Substitutions in an antibody Fv directed at ORF51

The target is ORF51 of Nitrosopumilaceae spindle-shaped virus, or possibly one domain of it: MNLQEIENCIIAVKPTMKEEFQAHFLRAICESENFEDSKPNIQKRMMELYPTKIGYNWASCPVWKAVLNKQCPSKEKLFSFDKKTKVYKMNNDEPITEAQREKLIGLVRDLLK

The starting antibody Fv, numbered sequentially along each chain, is: VH: EVQLQQSGPGLVKPSQTLSLTCAISGDSTKSPKDFDNWIRQSPSRGLEWLGRTLVLEDDGNDYAVSVKSRITINPDTSKNQFSLQLNSVTPEDTAVYYCAREVGKLGKYFLIIDEAVWGQGTMVTVSS VL: QAVVTQPASVSGSPGQSITISCTGTSSDIGLGYSISWYQQHPGKAPKLIIYEVSKRPSGISYRFSGSKSGNTASLTISGLQAEDEANYYCSSLGWEQSFGGGTKVTVL

Here is the predicted structure of the unmutated complex.
Amino acid sequence: MNLQEIENCIIAVKPTMKEEFQAHFLRAICESENFEDSKPNIQKRMMELYPTKIGYNWASCPVWKAVLNKQCPSKEKLFSFDKKTKVYKMNNDEPITEAQREKLIGLVRDLLK
Amino acid sequence: EVQLQQSGPGLVKPSQTLSLTCAISGDSTKSPKDFDNWIRQSPSRGLEWLGRTLVLEDDGNDYAVSVKSRITINPDTSKNQFSLQLNSVTPEDTAVYYCAREVGKLGKYFLIIDEAVWGQGTMVTVSS
Amino acid sequence: QAVVTQPASVSGSPGQSITISCTGTSSDIGLGYSISWYQQHPGKAPKLIIYEVSKRPSGISYRFSGSKSGNTASLTISGLQAEDEANYYCSSLGWEQSFGGGTKVTVL
């Protein structure tokens, strides 16, 4: 997906899906090197960025990948999972710059307002 | 109504592979938040969760650390079944083995399991 | 080993209330939205009777209630009946699912 398509997927996250975990998962990936990481690292980062007394449980990454891919307006999937490396990855066509990363993080923060 | 039926041998020799199958019936609705589990129970260890798989996603397998090197759980959506393989068994693996489906729902900050259906149990003895 | 601890047995007379405790660490019970309780009669599979600390699945009697305070979850059975005689297990959903050692309830 190009950057504009990725931005459109984030903006398309619906208010009727009031589960903050979608935004927490998106933010954790946006903070990850190369926009990819393992399930334990993503869950740890979600807890660090959004400290809560509610544990992020074992089901969060697969569930949020499936939900976000389904609601994304693109025909391409926003996220993929590599079975060999056990890594979740945002499907960006080109490397994302730090300025672009900050823009994506800003869009994700807007979901929580 | 969802029902789980277990099948597999009740006697396994040490060092062999324990293999069990769980068939699900009455299931008319599936969700990416549904999980299929294997749990075992013995007098010495009590109830012990072994692992899970997601019903609709193949990236949802998690295994207990105690068995992670020896366990495989395989979904078979075409037959509405899922299986357990536990390699290199010893007499300490003697237990009643249960399969269970857990129904998940989204809560405010986490996934909630608000319904669980268990199979009938299979007594597996590991002995020469 | 079990991450959560339960008493081995609890007894009561018909019509009374009993409480079973389930104690763990702050990382197991303090994150407690995942606390469940299971009832198991001899020769039967466990049955989910309480989820999310205090909620009952459909078809579970209002006589079963759950609560949590600090690192301890509690199951209360009110109006104790002969059919309540069973083993009861608490369960915590952390990175792995953990079960307590079980509590045998005897109806006197």

All structures and changes in binding described here are computed predictions, not measurements.

The first trial combines VH L56G and VL L31G. VH Leu56 has no stable contact, and VL Leu31 only grazes Ile54 and Gly55 (residues without a VH or VL label belong to the target). The binder with these substitutions is predicted to roughly match the starting design, which remains the template, the best design so far. Neither glycine holds a contact, suggesting that the leucines contribute little.

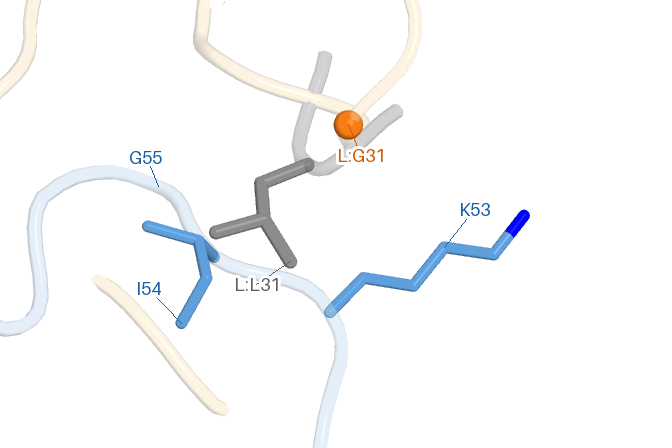
VL L31G beside target Lys53, Ile54 and Gly55, with the old side chain in gray, the new residue in orange and the target in blue. Throughout, dashed lines are the polar contacts of just the one model drawn; some don't hold up in repeat predictions, and the text doesn't count them.

The second trial makes VH P32F and VH K33L in CDR-H1, where both old residues brush Val63 and the proline also brushes Ala66. Their effect is to improve predicted binding, and both enter the template. VH Phe32 packs against Ala66, Val67 and Lys70, while VH Leu33 lightly meets Val63 and Val67. Nonpolar side chains probably suit this largely hydrophobic helical surface, although neither substitution is tested alone.

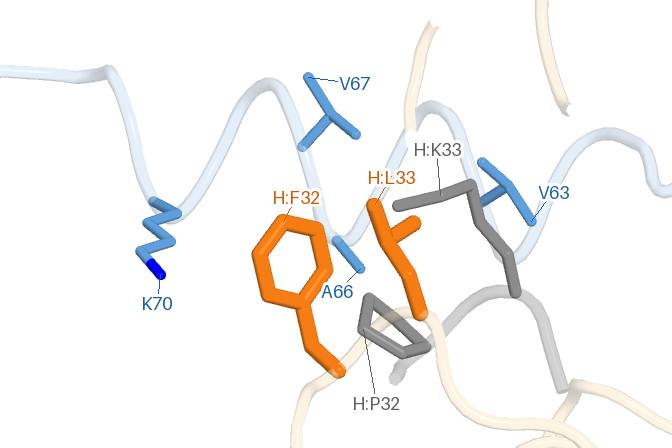
VH P32F and VH K33L with target Val63, Ala66, Val67 and Lys70.

The third trial pairs VH R52L in CDR-H2 with VH Y109K in CDR-H3. In the template the arginine has no persistent partner, and the tyrosine rests on Ile54. Predicted affinity goes up, and the pair is kept. VH Leu52 grazes Pro62, and VH Lys109 grazes Glu19 and Phe21. The binder also shifts, so that VH Glu57 and VH Asp58 form salt bridges with Lys77, the latter giving up its bridge to Lys83. This rearrangement may matter more than either new side chain's own contacts.

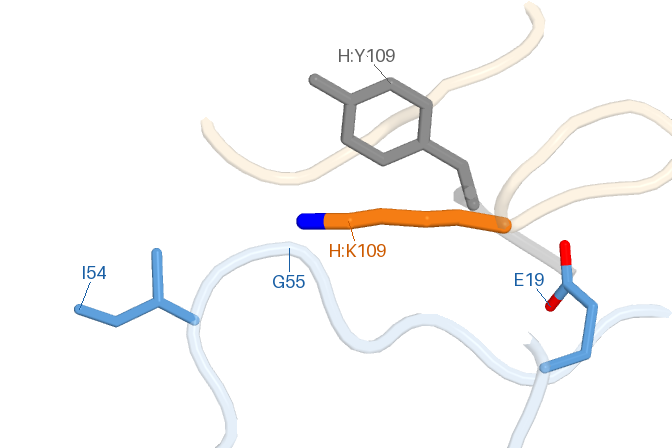
VH Y109K with target Glu19, Ile54 and Gly55.

In the fourth trial, VH F35P replaces a ring lying against Val63, and VL L93N replaces a leucine just reaching Asn57. The resulting binder is predicted to underperform the template and is set aside. In a shifted pose, VH Pro35 meets Trp58 and VL Asn93 skims Ile54, Asn57 and Trp58. VH Leu54 leaves Pro62, and VH Asp58 loses its bridge to Lys77, so the cost may lie in disturbed contacts elsewhere.

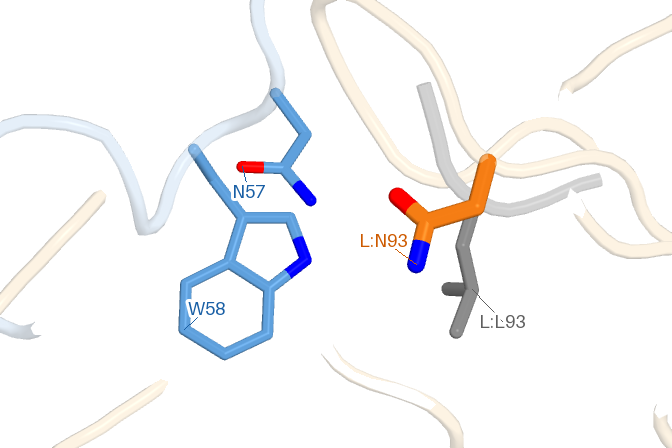
VL L93N with target Asn57 and Trp58, the old binder superposed on the new pose.

The fifth trial introduces VH K108G and VL G94D. The lysine lightly touches Met17 and Lys18, and the glycine, in CDR-L3, lightly touches Asn57 and Trp58. What the pair does is reduce modelled binding, so the template stands. VH Gly108 brushes Lys18 and Glu19, while VL Asp94 lies loosely along the loop from Ile54 to Trp58. That stretch offers no positive side chain, and a carboxylate there may shed water without compensation.

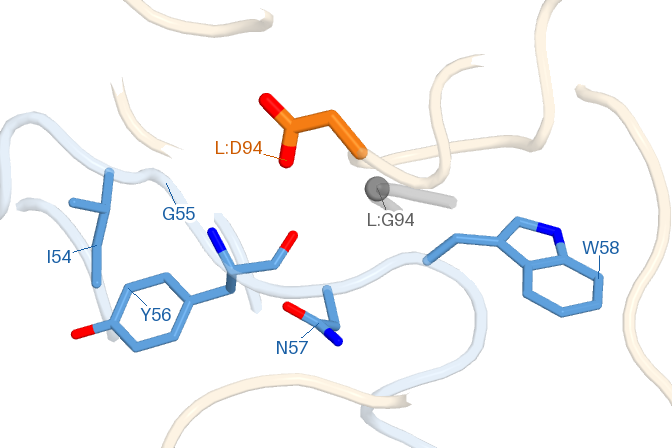
VL G94D beside the target loop from Ile54 to Trp58.

The sixth trial combines VH N61H, VH L111I and VL W95G. VH Asn61 lies against Phe81 and Lys83 and has a backbone hydrogen bond to Tyr88, VH Leu111 grazes Ala59 and Val63, and VL Trp95 rests on Gln43. Computed affinity falls, and none is retained. As the binder moves, VH His61 makes a backbone hydrogen bond to Lys39, VH Ile111 packs against Val63 and Trp64, and VL Gly95 only skims Gly55 and Tyr56. Losing the indole and the asparagine's contacts plausibly outweighs these gains.

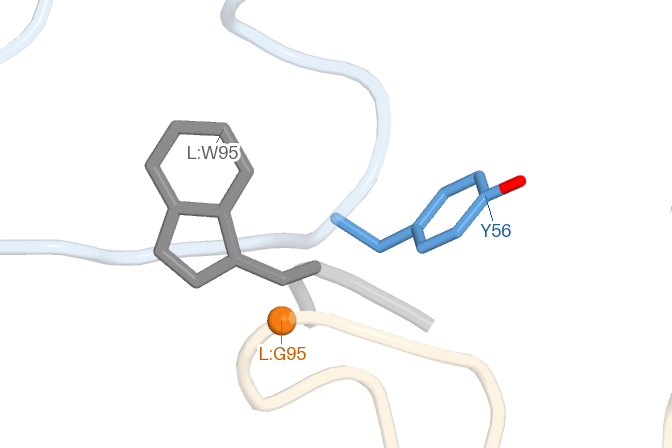
VL W95G with target Tyr56, the old binder superposed on the new pose.

The seventh trial makes VH L54E, VH L106M and VL G94S. The leucines sit against Pro62 and Trp64 respectively, and the glycine brushes Asn57 and Trp58. This binder is predicted to fall far short of the template and is dropped. Both new VH residues keep the old partners, VH Glu54 adds a salt bridge to Lys65, and VL Ser94 bonds backbone to backbone with Trp58. These local contacts do not explain the decline, but VH Asp59 loses its hold on Phe81, which may contribute.

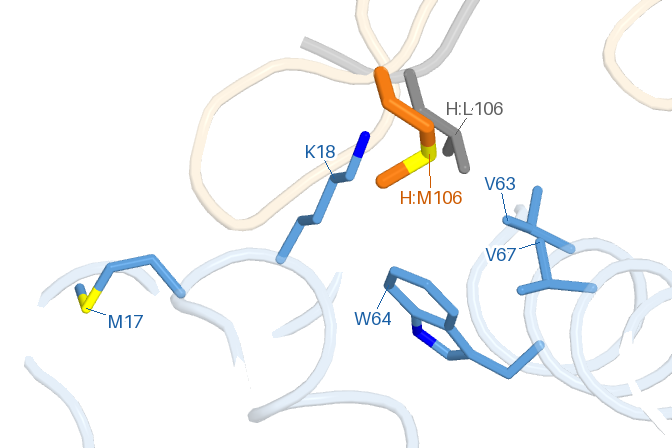
VH L106M with target Met17, Lys18, Val63, Trp64 and Val67.

The eighth trial joins VH L54S, at the leucine covering Pro62, with VH G107Y, at a glycine just touching Met17. Together they weaken predicted binding, leaving the template unchanged. Neither new residue finds a lasting partner, and in the altered pose VH Phe32 and VH Phe35 lose packing against the target helix. As with glutamate, a polar residue seems a poor substitute for VH Leu54.

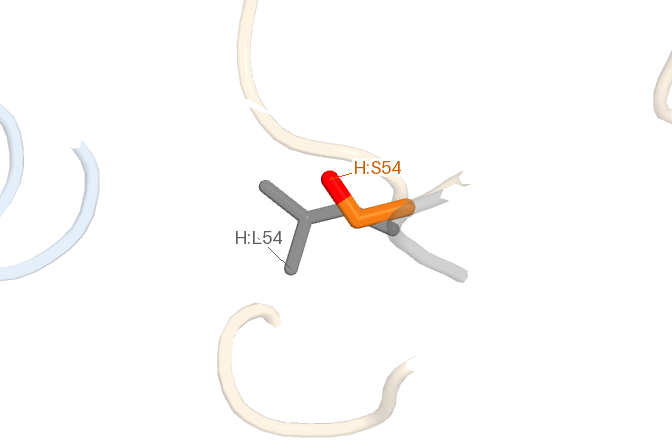
VH L54S, the old binder superposed on the new pose, with no target residue near enough to draw.

The ninth trial brings together VH K108R, VL L31Y and VL S34P. The lysine grazes Met17 and Lys18, the leucine grazes Lys53, Ile54 and Gly55, and the serine has no stable contact. Expected affinity rises, and all three join the template. VL Tyr31 packs against Ile54, VL Pro34 brushes Asn57, and VH Arg108 holds no contact. In the framework, VH Lys68 and VH Asn74 gain hydrogen bonds to Lys86 and Lys83 respectively. The aromatic ring may supply packing that leucine and glycine could not, though its share cannot be separated.

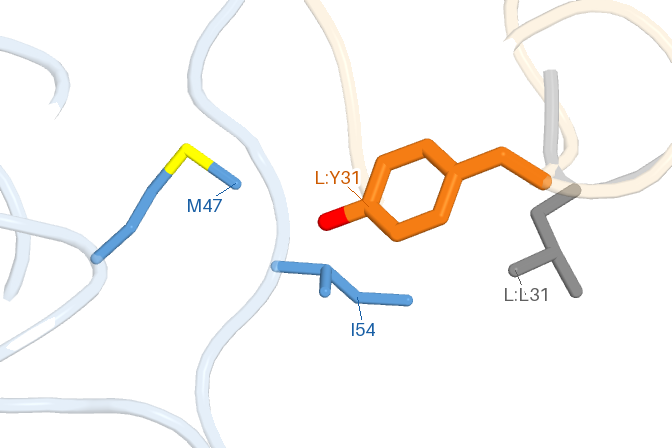
VL L31Y with target Met47 and Ile54, the old binder superposed on the new pose.

In the tenth trial, VH F110G replaces a ring lying across Gly55, Tyr56 and Asn57, and VL P34G replaces the proline beside Asn57. The binder with both glycines is predicted to trail the template by a wide margin and is discarded. VH Gly110 only skims Phe21 and Asn57, and VL Gly34 has no regular partner. Lost aromatic packing is a likely cause, perhaps compounded by greater backbone flexibility.

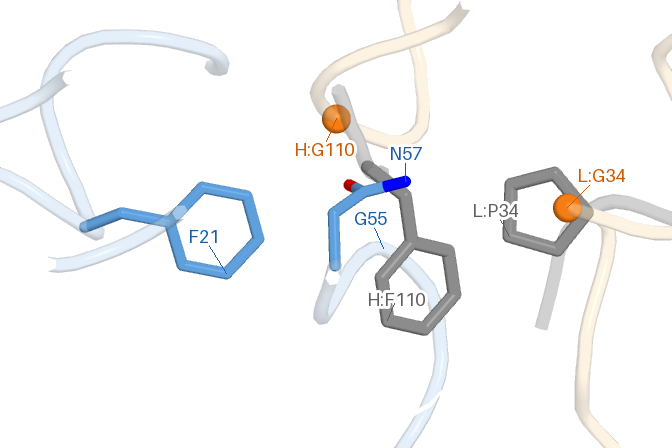
VH F110G and VL P34G with target Phe21, Gly55 and Asn57, the old binder superposed on the new pose.

The eleventh trial tests VH L111S with VL E96L. In the current template, VH Leu111 makes a backbone hydrogen bond to Asn57 and nestles against Trp58, Ala59 and Val63, whereas VL Glu96 scarcely reaches Trp58. The effect is to cut predicted binding sharply, and neither is kept. The variant cannot be placed reliably, so its contacts are unknown. Serine is presumably too small and polar to fill the leucine's site.

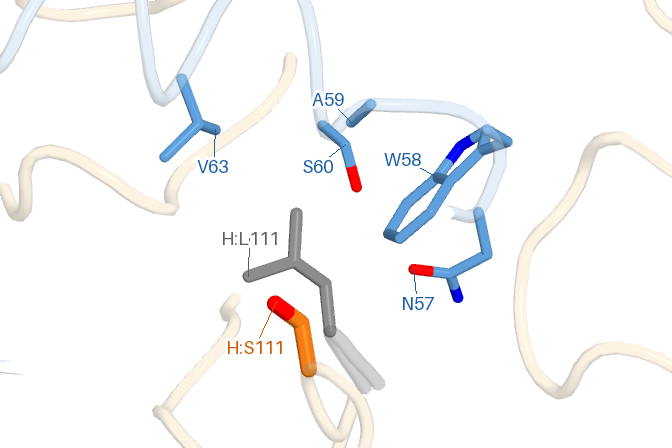
VH L111S with target Asn57, Trp58, Ala59 and Val63, the variant superposed on the template's pose.

The twelfth trial makes VH L33F and VL G94R. The leucine now rests on Val63, and the glycine shares a main-chain hydrogen bond with Trp58. Modelled affinity drops steeply, and the template stays. Both contacts survive, but the binder moves, and VH Trp49 comes away from Trp58. The larger side chains may be hard to accommodate. Aspartate, serine and arginine in place of VL Gly94 all accompany predicted losses, although always alongside other substitutions.

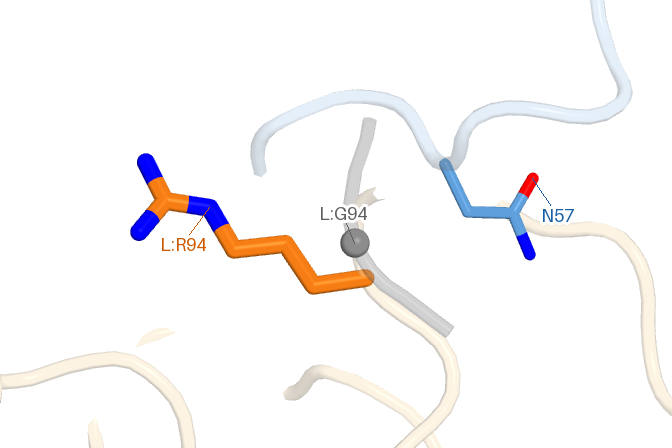
VL G94R with target Asn57.

The thirteenth trial pairs VH D59E and VH N61A in CDR-H2. VH Asp59 forms salt bridges with Lys65 and Lys77 and a backbone hydrogen bond to Lys65, and it both packs against Phe81 and bonds to its backbone. VH Asn61 contacts Phe81 and Tyr88. This binder is expected to do far worse than the template and is not adopted. The backbone bonds to Lys65 and Tyr88 persist, as does the bridge to Lys77, but the Lys65 bridge and both residues' contacts with Phe81 disappear. Since charge is conserved, side-chain fit appears to matter here.

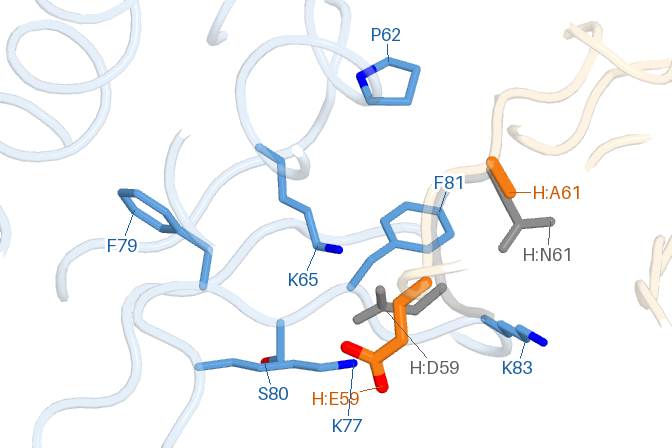
VH D59E and VH N61A with target residues including Lys65, Lys77, Phe81 and Lys83.

The fourteenth trial combines VH E57K, at a glutamate lying against Ala66, with VH G107L, at a glycine now without a stable contact. What these substitutions do is greatly reduce computed binding, and the template is retained. VH Lys57 grazes Lys77, VH Leu107 finds no partner, and VH Asp59 loses Phe81. Reversing a charge beside the target's lysines probably unsettles the acidic loop.

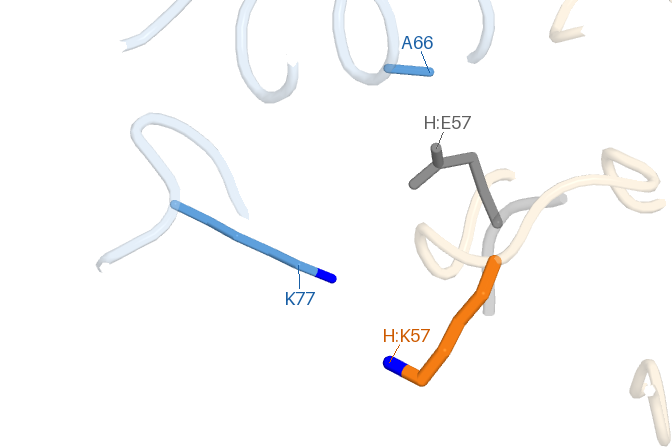
VH E57K with target Ala66 and Lys77.

The fifteenth trial introduces VH D59K and VH K109V. The aspartate links Lys65, Lys77 and Phe81, while the lysine lightly meets Phe21 and the stretch from Ile54 to Tyr56. Predicted affinity is far lower, and the pair is rejected. No dependable binding arrangement emerges, but a lysine facing Lys65 and Lys77 would be expected to turn attraction into repulsion.

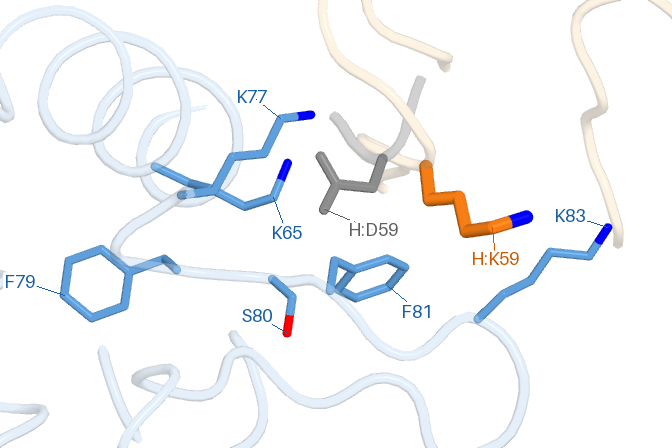
VH D59K with target residues including Lys65, Lys77 and Phe81.

The sixteenth trial makes VH L33D, at the leucine on Val63, and VH K109I, at the lysine skimming Phe21 and Ile54 to Tyr56. The binder carrying them is predicted to be much weaker than the template, which again stands. Its position on the target is too uncertain to assign contacts. A carboxylate against Val63 is plausibly costly, although both variants that exchange VH Lys109 for a branched nonpolar residue fare badly, so that change may also count.

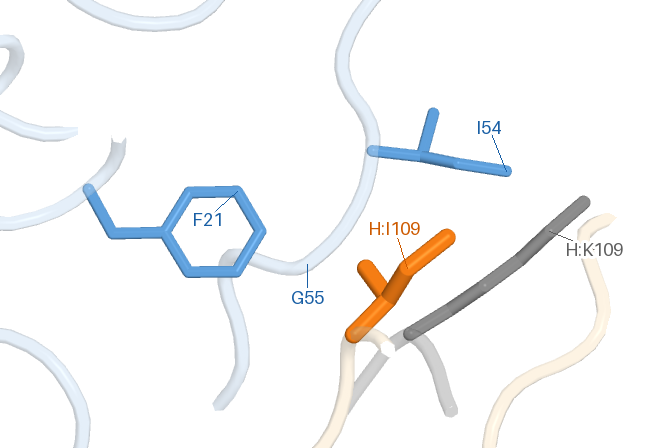
VH K109I with target Phe21, Ile54 and Gly55, the variant superposed on the template's pose.

The seventeenth trial joins VH F32I and VH G60E. The phenylalanine now lies against Met17, Val63 and Val67, and the glycine brushes Pro62 and Lys65. Their effect is a large loss of predicted binding, and neither is carried forward. In a shifted pose, VH Ile32 packs against Ala66 instead and VH Glu60 meets Phe81, while VH Asp59 loses its bridge to Lys77. Isoleucine may lack the ring's reach, and the glutamate may displace the acidic loop.

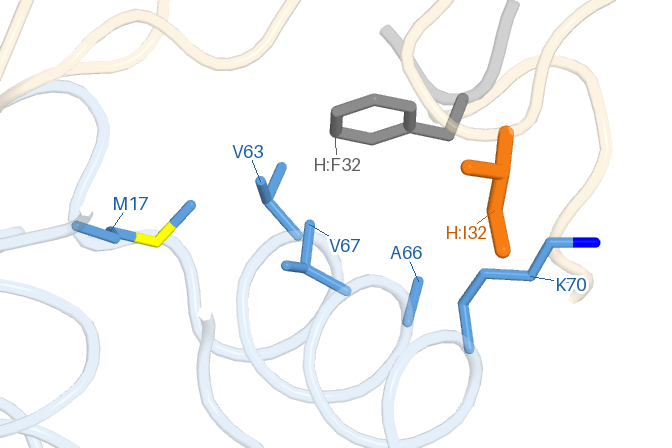
VH F32I with target Met17, Val63, Ala66, Val67 and Lys70.

The best design overall carries VH P32F, K33L, R52L, K108R and Y109K, together with VL L31Y and S34P. It is predicted to bind far better than the starting design, and its interface is modelled with moderate confidence. Its sequence is: VH: EVQLQQSGPGLVKPSQTLSLTCAISGDSTKSFLDFDNWIRQSPSRGLEWLGLTLVLEDDGNDYAVSVKSRITINPDTSKNQFSLQLNSVTPEDTAVYYCAREVGKLGRKFLIIDEAVWGQGTMVTVSS VL: QAVVTQPASVSGSPGQSITISCTGTSSDIGYGYPISWYQQHPGKAPKLIIYEVSKRPSGISYRFSGSKSGNTASLTISGLQAEDEANYYCSSLGWEQSFGGGTKVTVL

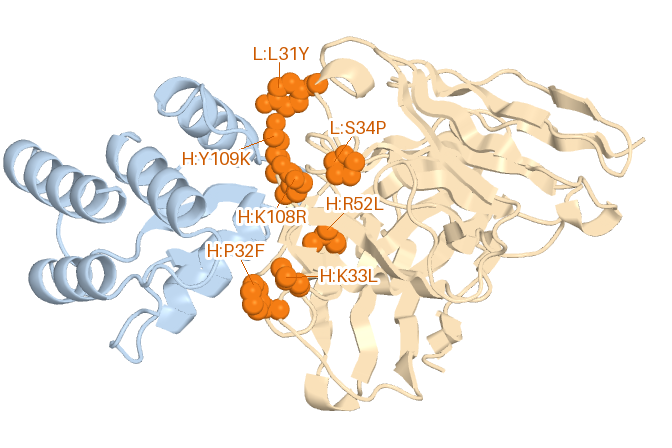
The whole final complex, with the target in pale blue, the binder in pale orange and side chains that differ from the start as orange spheres.

The predictions favor a binder that covers the helical surface from Pro62 to Val67 with nonpolar side chains: an aromatic ring at VH 32 and leucines at VH 33 and VH 54. Along the neighboring loop from Ile54 to Ala59, they favor the rings of VH Phe35, VH Phe110 and VL Tyr31, the aliphatic VH Leu111, and a glycine at VL 94, whose backbone pairs with Trp58. VL Trp95 adds a broad ring against Pro40, Gln43, Lys44 and Met47. Facing Lys65 and Lys77, they favor an acidic CDR-H2, particularly the short carboxylate of VH Asp59, with VH Asn61 alongside on Phe81.

The changes they disfavor are positive charge in that acidic loop, polar residues or glycine at the hydrophobic contacts, and side chains added at VL Gly94 or VH Gly60. Even conservative exchanges accompany predicted losses, so shape seems to count along with chemical class. Because every trial changes several residues, each preference for a single position remains an inference.